The site on this archaeal thioredoxin domain-containing protein posed a mixed chemical problem. Acidic and basic side chains lay beside small hydrophobic patches, spread over helices, a strand, loops and the C-terminal tail. A binder had to cover these without leaving buried charges or backbone groups short of partners.

Target sequence: MEEARDPDAFRRIVLESPEPAVVMFWATWCPFCRRFKSEFERLRDELRARFVSVFLDDESNPLWEDYAVDVVPTIALFRDGEIIERENGVLGYGIDRAMARAFADRAVRRLSGGIGSQPR

Starting nanobody (VHH): QLQLVESGGGLVQAGGSLRLSCTASGRTGSMGWFRQGPGKEREFVARITWATGTTYYADSVKGRFTISRDNAKNTLYLQMNSLKSEDTAVYYCAANTPATSFEDLDSLSWGKGTRVTVSS

Co-folded model of the target and the binder:
């Protein structure tokens, strides 16, 4: 599992990635994130994609605002430097297994839709 | 509320060139151009990502049109060369935010359009 601990690492690892990446936006001080870590790793076993943990422990990190991360954990599929699928955590609840499965199903469909597909 | 304002449309002879501009009122992810010819459905023309500057073009415009952006002016450009009568359309600027996907047409902000007429 690759890690991005600051905005420069995020740019190099996620935004400039030649391959699609599944990203977890999280913070180590967040209990719902800590509970979700094992489920995020289970998704990696189910999906053939690059997986990246993005640390938002620093509340001044611009990625909070840049990607409208209102609740952690939040997961997203990136392709060509942009989000193409997303699942936000629910305040006071996080992301459960059903939400993670729904995200994974959408991610599989988007990835099998071809690289650089035109907007419909 | 992201606002997009296009300019640069007009009447031009076949084989000629035009440069369209679009200024955004706020933070964007991808920006791009769509067009709608008389009696036709809106179709994709070109897109550029903010993060990496990756570009995408419809097959019908590849090699003739160049998309670019000026980050300092928050402005998107479309350089249109070797214009053909089939390029006659209203050209619309479109953008998403970094938190959303350009491929989700329902999430895009749209300009009002600028008319391009190519005479033979």
């Amino acid at each position: 599992m690759e890690e991005a601990r600051d905005p420069d690492a995020f740019r190099r690892i996620v935004l400039e990635s030649p391959e699609p990446a599944v990203v977890m936006f999280w913070a180590t001080w967040c209990p719902f994130c800590r509970r979700f870590k094992s489920e995020f790793e289970r998704l990696r076993d189910e999906l053939r994609a690059r997986f990246v943990s993005v640390f938002l422990d620093d509340e001044s990190n611009p990625l909070w605002e840049d990607y409208a991360v209102d609740v952690v954990p939040t997961i997203a599929l990136f392709r060509d430097g942009e989000i193409i699928e997303r699942e936000n955590g629910v305040l006071g609840y996080g992301i459960d297994r059903a939400m993670a499965r729904a995200f994974a199903d959408r991610a599989v469909r988007r990835l099998s839709g071809g690289i650089g597909s035109q907007p419909r | 509320q992201l606002q997009l304002v296009e300019s640069g449309g007009g009447l031009v002879q076949a084989g000629g060139s035009l440069r369209l501009s679009c200024t955004a009122s706020g933070r964007t992810g991808s920006m791009g151009w769509f067009r709608q010819g008389p009696g036709k459905e809106r179709e994709f023309v070109a897109r550029i990502t903010w993060a990496t500057g990756t570009t995408y073009y419809a097959d019908s415009v590849k090699g003739r049109f160049t998309i670019s952006r000026d980050n300092a002016k928050n402005t998107l450009y479309l350089q249109m060369n070797s214009l053909k009568s089939e390029d006659t359309a209203v050209y619309y600027c479109a953008a998403n935010t970094p938190a959303t996907s350009f491929e989700d047409l329902d999430s895009l902000s749209w300009g009002k359009g600028t008319r391009v007429t190519v005479s033979s």

Residues are numbered sequentially along each chain, not by an antibody scheme. All structures and changes in binding were computed by a model, with nothing measured in the lab.

At the start, the binder's first binding loop (CDR1) reached target D66 and E82, CDR2 lay against target L15 and E82, and CDR3 stretched from target Y67 to the tail. Binder framework residues F34 and F44 also rested on that tail.

## Mutant 1

A51G, T100V and E103D together left the nanobody about as likely to bind, by the model. In CDR2, position 51 traded its packing on target L15 for a backbone hydrogen bond to target R11. In CDR3, T100 had only grazed target I83, and valine found no lasting partner. The shorter D103 kept the salt bridge to target R110 but lost the one to R79. The starting design was retained.

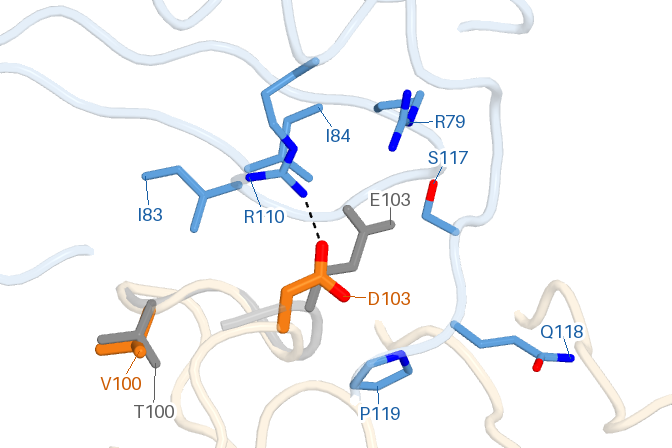
Binder E103D and T100V near target R79, I83 and R110, with old side chains gray, new ones orange and target residues blue. Throughout, dashed lines are the polar contacts of just the one model drawn; the text goes by what most predictions agree on, which may be fewer bonds.

## Mutant 2

With S30G, A51G and E103D, the model rated the design more likely to bind, and it became the best design so far. Binder G30 lost serine's side-chain hydrogen bond to target E82 but kept the backbone one. G51 left target L15 to pair backbone to backbone with target D80. D103 again held target R110 without R79, and now also touched G116 and bonded to the R120 backbone in the target's tail. Binder W50 and T52 gained hydrogen bonds to target E82 and D80 respectively, while binder Y56 lost its bond to D80. Comparison with mutant 1 suggested a role for S30G, although keeping T100 could also have mattered.

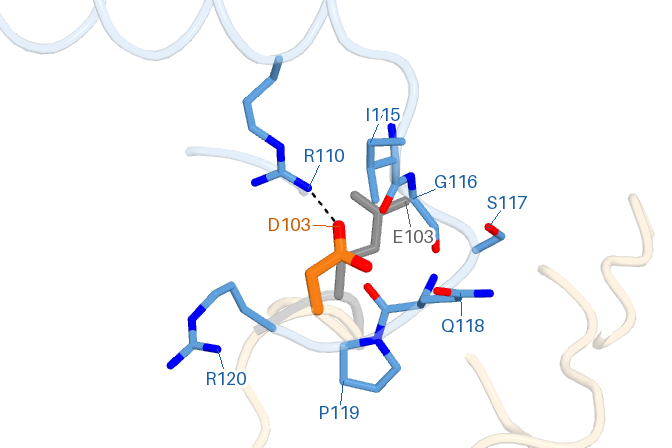
Binder E103D with target R110 and the tail from I115 to R120.

## Mutant 3

G29Y and W50N made predicted binding much less likely. Binder G29 had just brushed target E82, while W50 had covered target L15 and bonded to E82 through its backbone. The mutant could not be placed reliably, so its contacts were unknown. Crowding at 29 and loss of the large ring at 50 were both plausible causes.

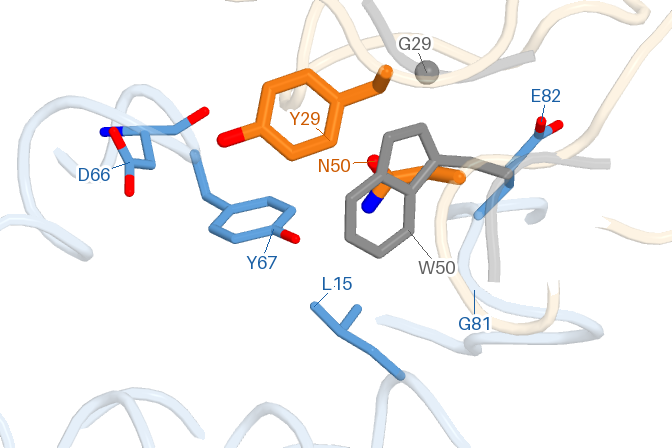
Binder G29Y and W50N with target L15, Y67 and E82.

## Mutant 4

The pair R27H and T54D was less likely to bind, by the model. Binder R27 had formed a salt bridge with target D66, whereas the shorter, mostly neutral histidine held no stable contact. D54 put a negative charge beside target D80, which threonine had hardly touched, and binder T52 lost its bond to D80. Either electrostatic change could have outweighed a new bond from binder S101 to the target I83 backbone.

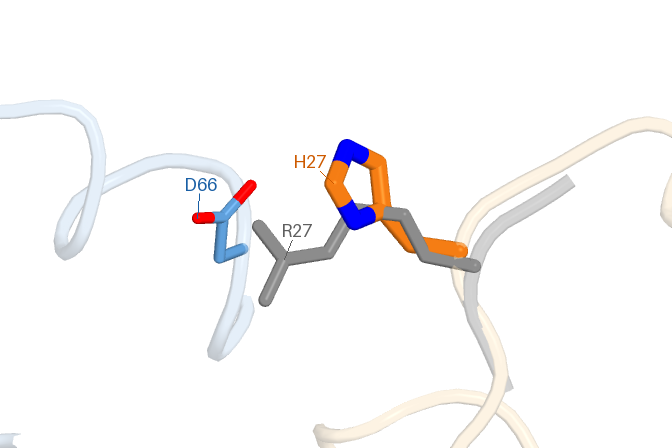
Binder R27H with target D66.

## Mutant 5

After G51S and T52S, the modelled chance of binding fell sharply, and no dependable pose emerged. Both original residues had held target D80, G51 through its backbone and T52 through a hydrogen bond and packing. Serine may have restricted the backbone at 51 or removed a useful methyl group at 52.

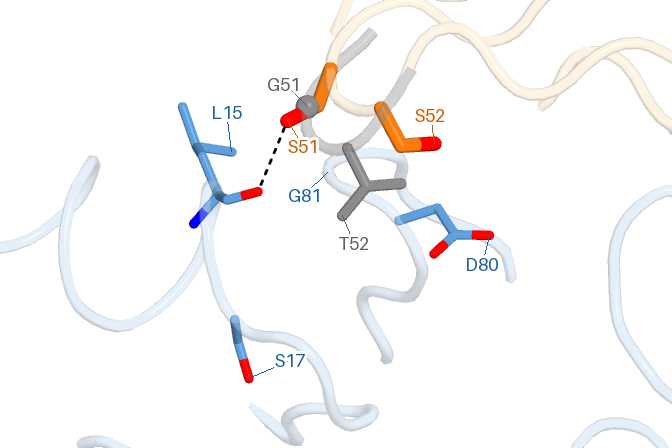
Binder G51S and T52S with target L15, S17, D80 and G81.

## Mutant 6

G29N alone made the design much less likely to bind, by the model, which found no convincing placement. Glycine had scarcely met target E82, so lost contacts did not explain the result. CDR1 may have needed the small size or backbone freedom of glycine here.

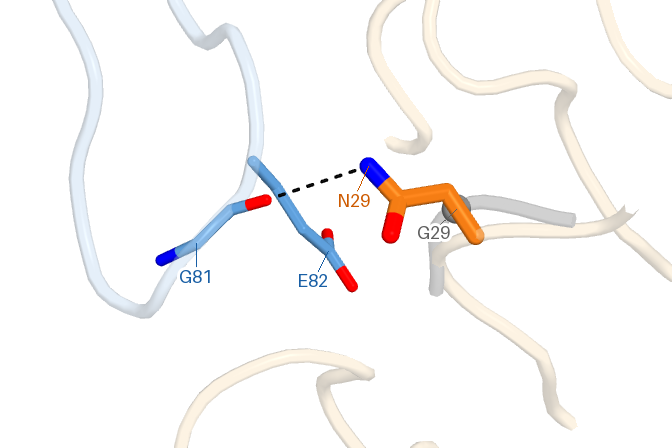
Binder G29N with target G81 and E82.

## Mutant 7

G30H with W50I lowered the predicted likelihood of binding. In place of glycine's backbone bond to target E82, histidine packed against target G81 and E82 and hydrogen-bonded to E82 and the D80 backbone. I50 touched target G81 but lost tryptophan's hold on L15 and E82. Although CDR3 gained contacts, binder R47 lost its salt bridge to target E82, so the new interactions apparently displaced better ones.

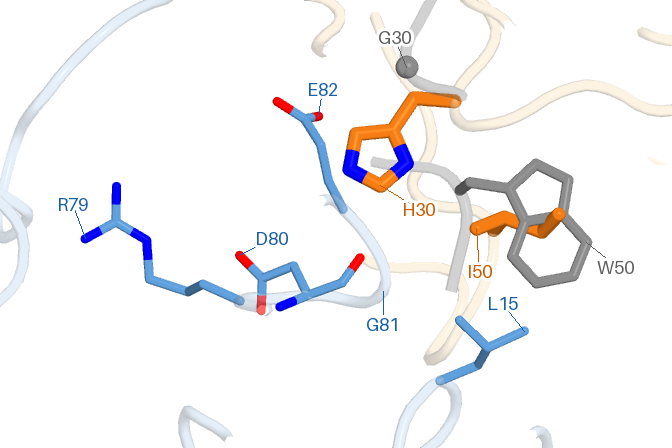
Binder G30H and W50I with target L15, D80, G81 and E82.

## Mutant 8

L105W left the computed likelihood of binding essentially unchanged and was not carried forward. In CDR3, leucine had lain against target P119 and R120, while tryptophan met only P119. The extra hydrophobic bulk seemed to offer the tail nothing more.

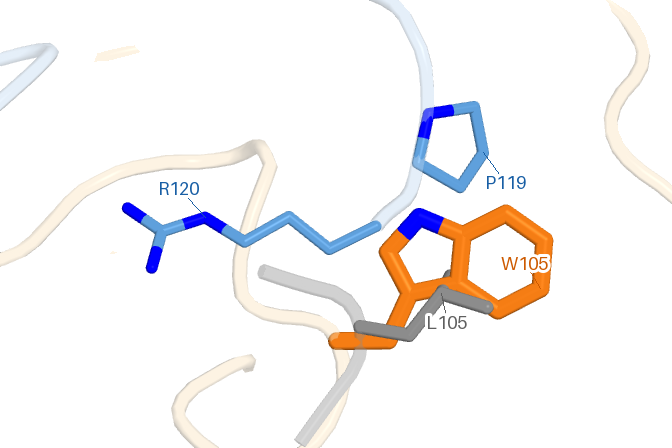
Binder L105W with target P119 and R120.

## Mutant 9

The model judged F102L with L105I far less likely to bind and gave no trustworthy pose. Both original residues had rested on target P119, with L105 also reaching target R120. Aromatic rings stack well on proline, making the loss of phenylalanine a reasonable suspect, but neither replacement was tested alone.

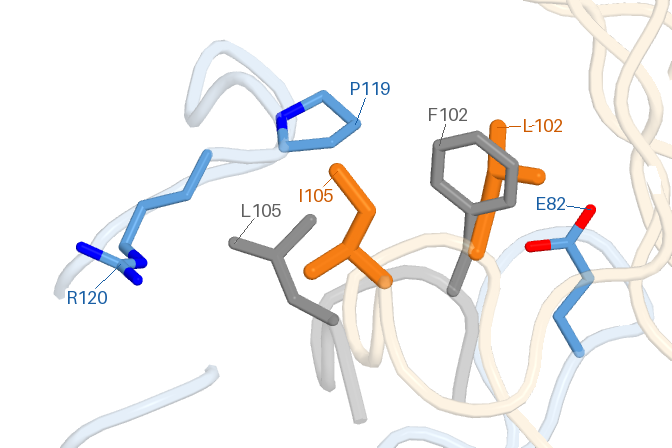
Binder F102L and L105I with target E82, P119 and R120.

## Mutant 10

G51Y and T52G gave a design less likely to bind, by the model. Tyrosine spread over target helix residues R11, L15 and E16 and hydrogen-bonded to E16. However, the bonds from binder positions 51 and 52 to target D80 disappeared, as did the packing of binder T49 there. The helix contacts seemed a poor exchange for that grip.

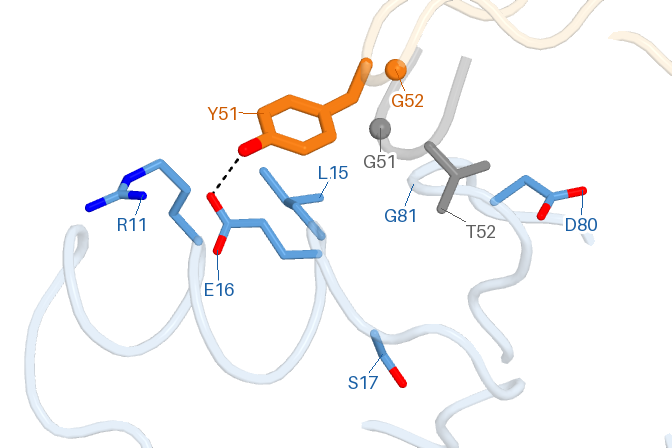
Binder G51Y and T52G with target R11, L15, E16 and D80.

## Mutant 11

With A99F, binding was predicted to be much less likely. This CDR3 alanine had sat against target Y67 and made a backbone hydrogen bond to target R86. A phenyl ring probably did not fit so close an approach, though there was no reliable structure to confirm a clash.

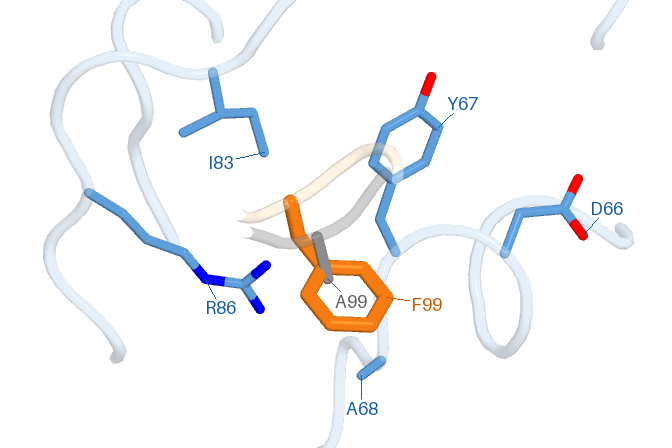
Binder A99F with target Y67, I83 and R86.

## Mutant 12

Y56W and L108V sharply reduced the modelled chance of binding and left the pose uncertain. Binder Y56 had leaned on target S117, while L108 had no persistent target contact. The larger ring may have crowded the tail, or valine may have altered CDR3, but the contacts did not settle this.

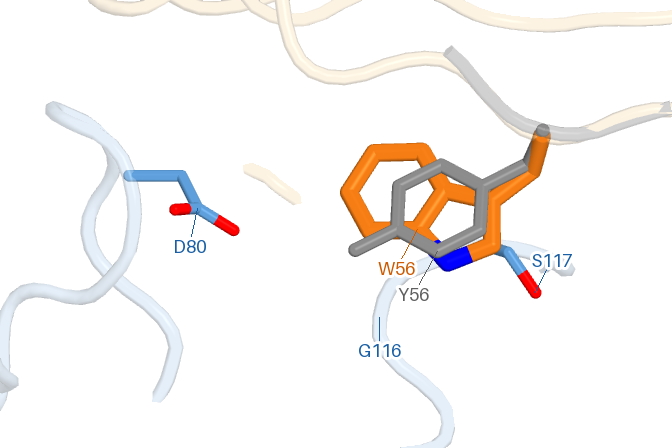
Binder Y56W, laid onto the earlier design's pose, with target D80, G116 and S117.

## Mutant 13

On its own, G51R was less likely to bind, by the model. Like tyrosine, arginine lay along target R11, L15 and E16 and gave up the backbone bond to D80. Binder T52, though unchanged, also let go of target D80, while CDR3 had mixed gains and losses. This suggested that glycine at 51 helped CDR2 close around that aspartate.

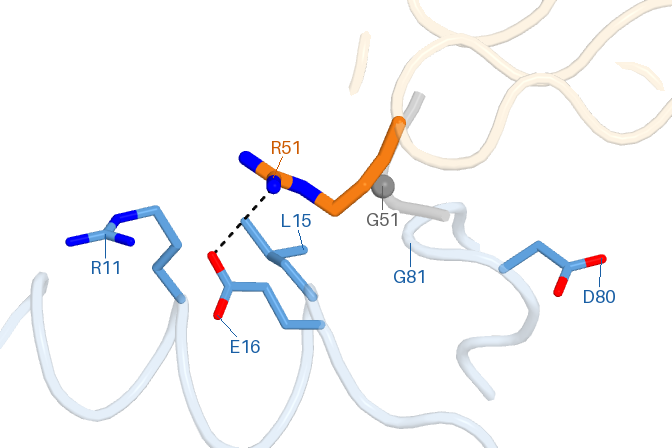
Binder G51R with target R11, L15, E16 and D80.

## Mutant 14

L105V raised the predicted likelihood of binding and became part of the best design so far. Valine packed against target P119 and R120 just as leucine had, and binder T52 lost its packing on target D80, so the contacts offered no clear explanation. The smaller side chain may have let the tail settle more comfortably.

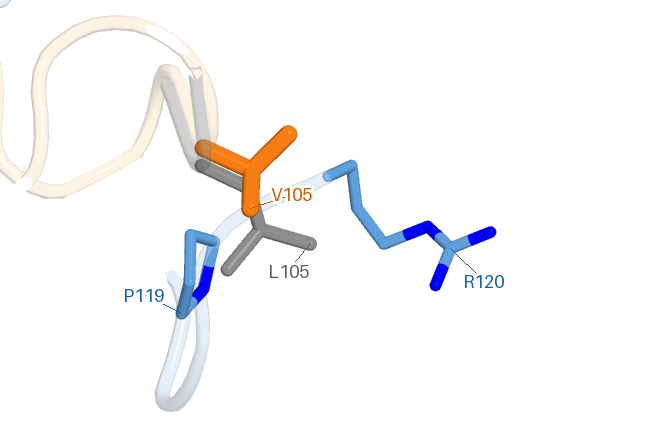
Binder L105V with target P119 and R120.

## Mutant 15

Adding R27K and T52Q made the design more likely to bind, by the model, and both were kept. Lysine preserved the salt bridge to target D66 and added packing against it. Where threonine had simply hydrogen-bonded to target D80, the longer glutamine reached the target E16 backbone and lay on P18 and D80, while its own backbone bonded to D80. Binder T49 and T54 also gained bonds to that aspartate, and W50 reached target R11. The richer CDR2 network was a plausible cause, but the two replacements were not separated.

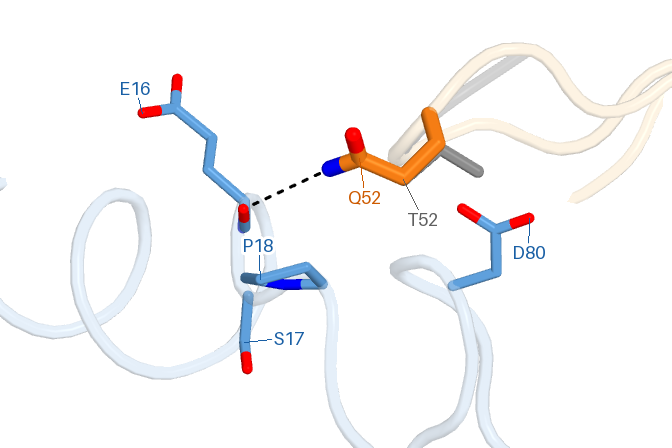
Binder T52Q with target E16, S17, P18 and D80.

## Mutant 16

G29Y, W50F and D104N together were far less likely to bind than the best design so far, by the model. Y29 only skimmed the target, as glycine had. F50 lost tryptophan's packing on target R11 and L15 and its backbone bond to E82, and N104 lost a marginal contact with target P119. Binder A99 also released target R86. Given mutant 6, removing glycine 29 might have been enough to cause the drop.

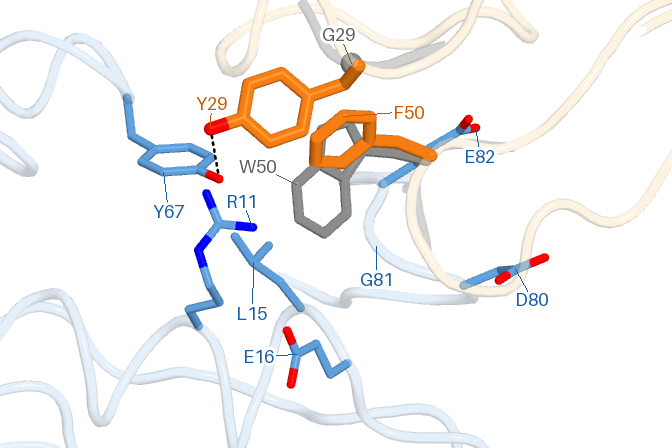
Binder G29Y and W50F with target R11, L15, Y67 and E82.

## Mutant 17

For S101M with D103I, the computed chance of binding dropped steeply, and the complex could not be modelled with confidence. Binder S101 had hydrogen-bonded to the target I83 backbone, and D103 had held target R110 by charge and R120 through the backbone. Neither hydrophobic side chain could replace the hydroxyl or carboxylate, which probably cost CDR3 its polar anchors.

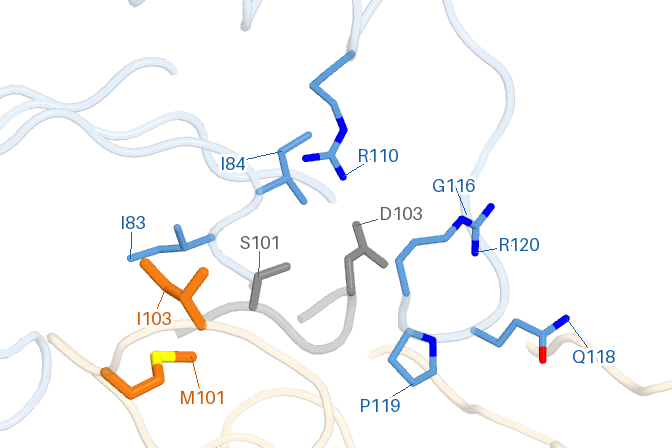
Binder S101M and D103I, laid onto the earlier design's pose, with target I83, R110 and R120.

## The overall best design

Mutant 15 was the overall best, carrying R27K, S30G, A51G, T52Q, E103D and L105V. By the model it was far more likely to bind than the starting nanobody, and its interface was predicted with confidence.

Final sequence: QLQLVESGGGLVQAGGSLRLSCTASGKTGGMGWFRQGPGKEREFVARITWGQGTTYYADSVKGRFTISRDNAKNTLYLQMNSLKSEDTAVYYCAANTPATSFDDVDSLSWGKGTRVTVSS

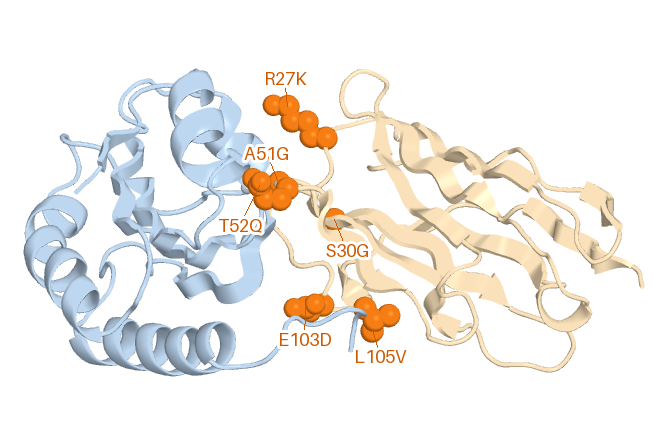
The whole final complex, with the target pale blue, the binder pale orange and side chains that differ from the start as orange spheres.

## What the predictions favored

The predictions favored a close polar fit around target D80 and E82. Binder T49, G51, Q52 and T54 hydrogen-bonded to the aspartate, while R47 and the backbones of G30 and W50 held the glutamate. The preferred binder had glycine at 29, 30 and 51, tryptophan at 50 to cover target R11 and L15, and a longer polar side chain at 52.

Around this center, the model favored a positive residue at binder 27 facing target D66, an acid at 103 facing target R110, a hydroxyl at 101 for the target I83 backbone, and a small side chain at 99 against target Y67. Target P119 sat among binder F34, F102, V105 and L108, with compact valine preferred at 105.

The clearest things to avoid, as predicted from single replacements, were losing glycine at binder 29 and adding bulk at 51 or 99. Combined replacements also argued, less directly, against placing an acid beside target D80, shrinking binder W50 or F102, and making the polar anchors of CDR3 hydrophobic.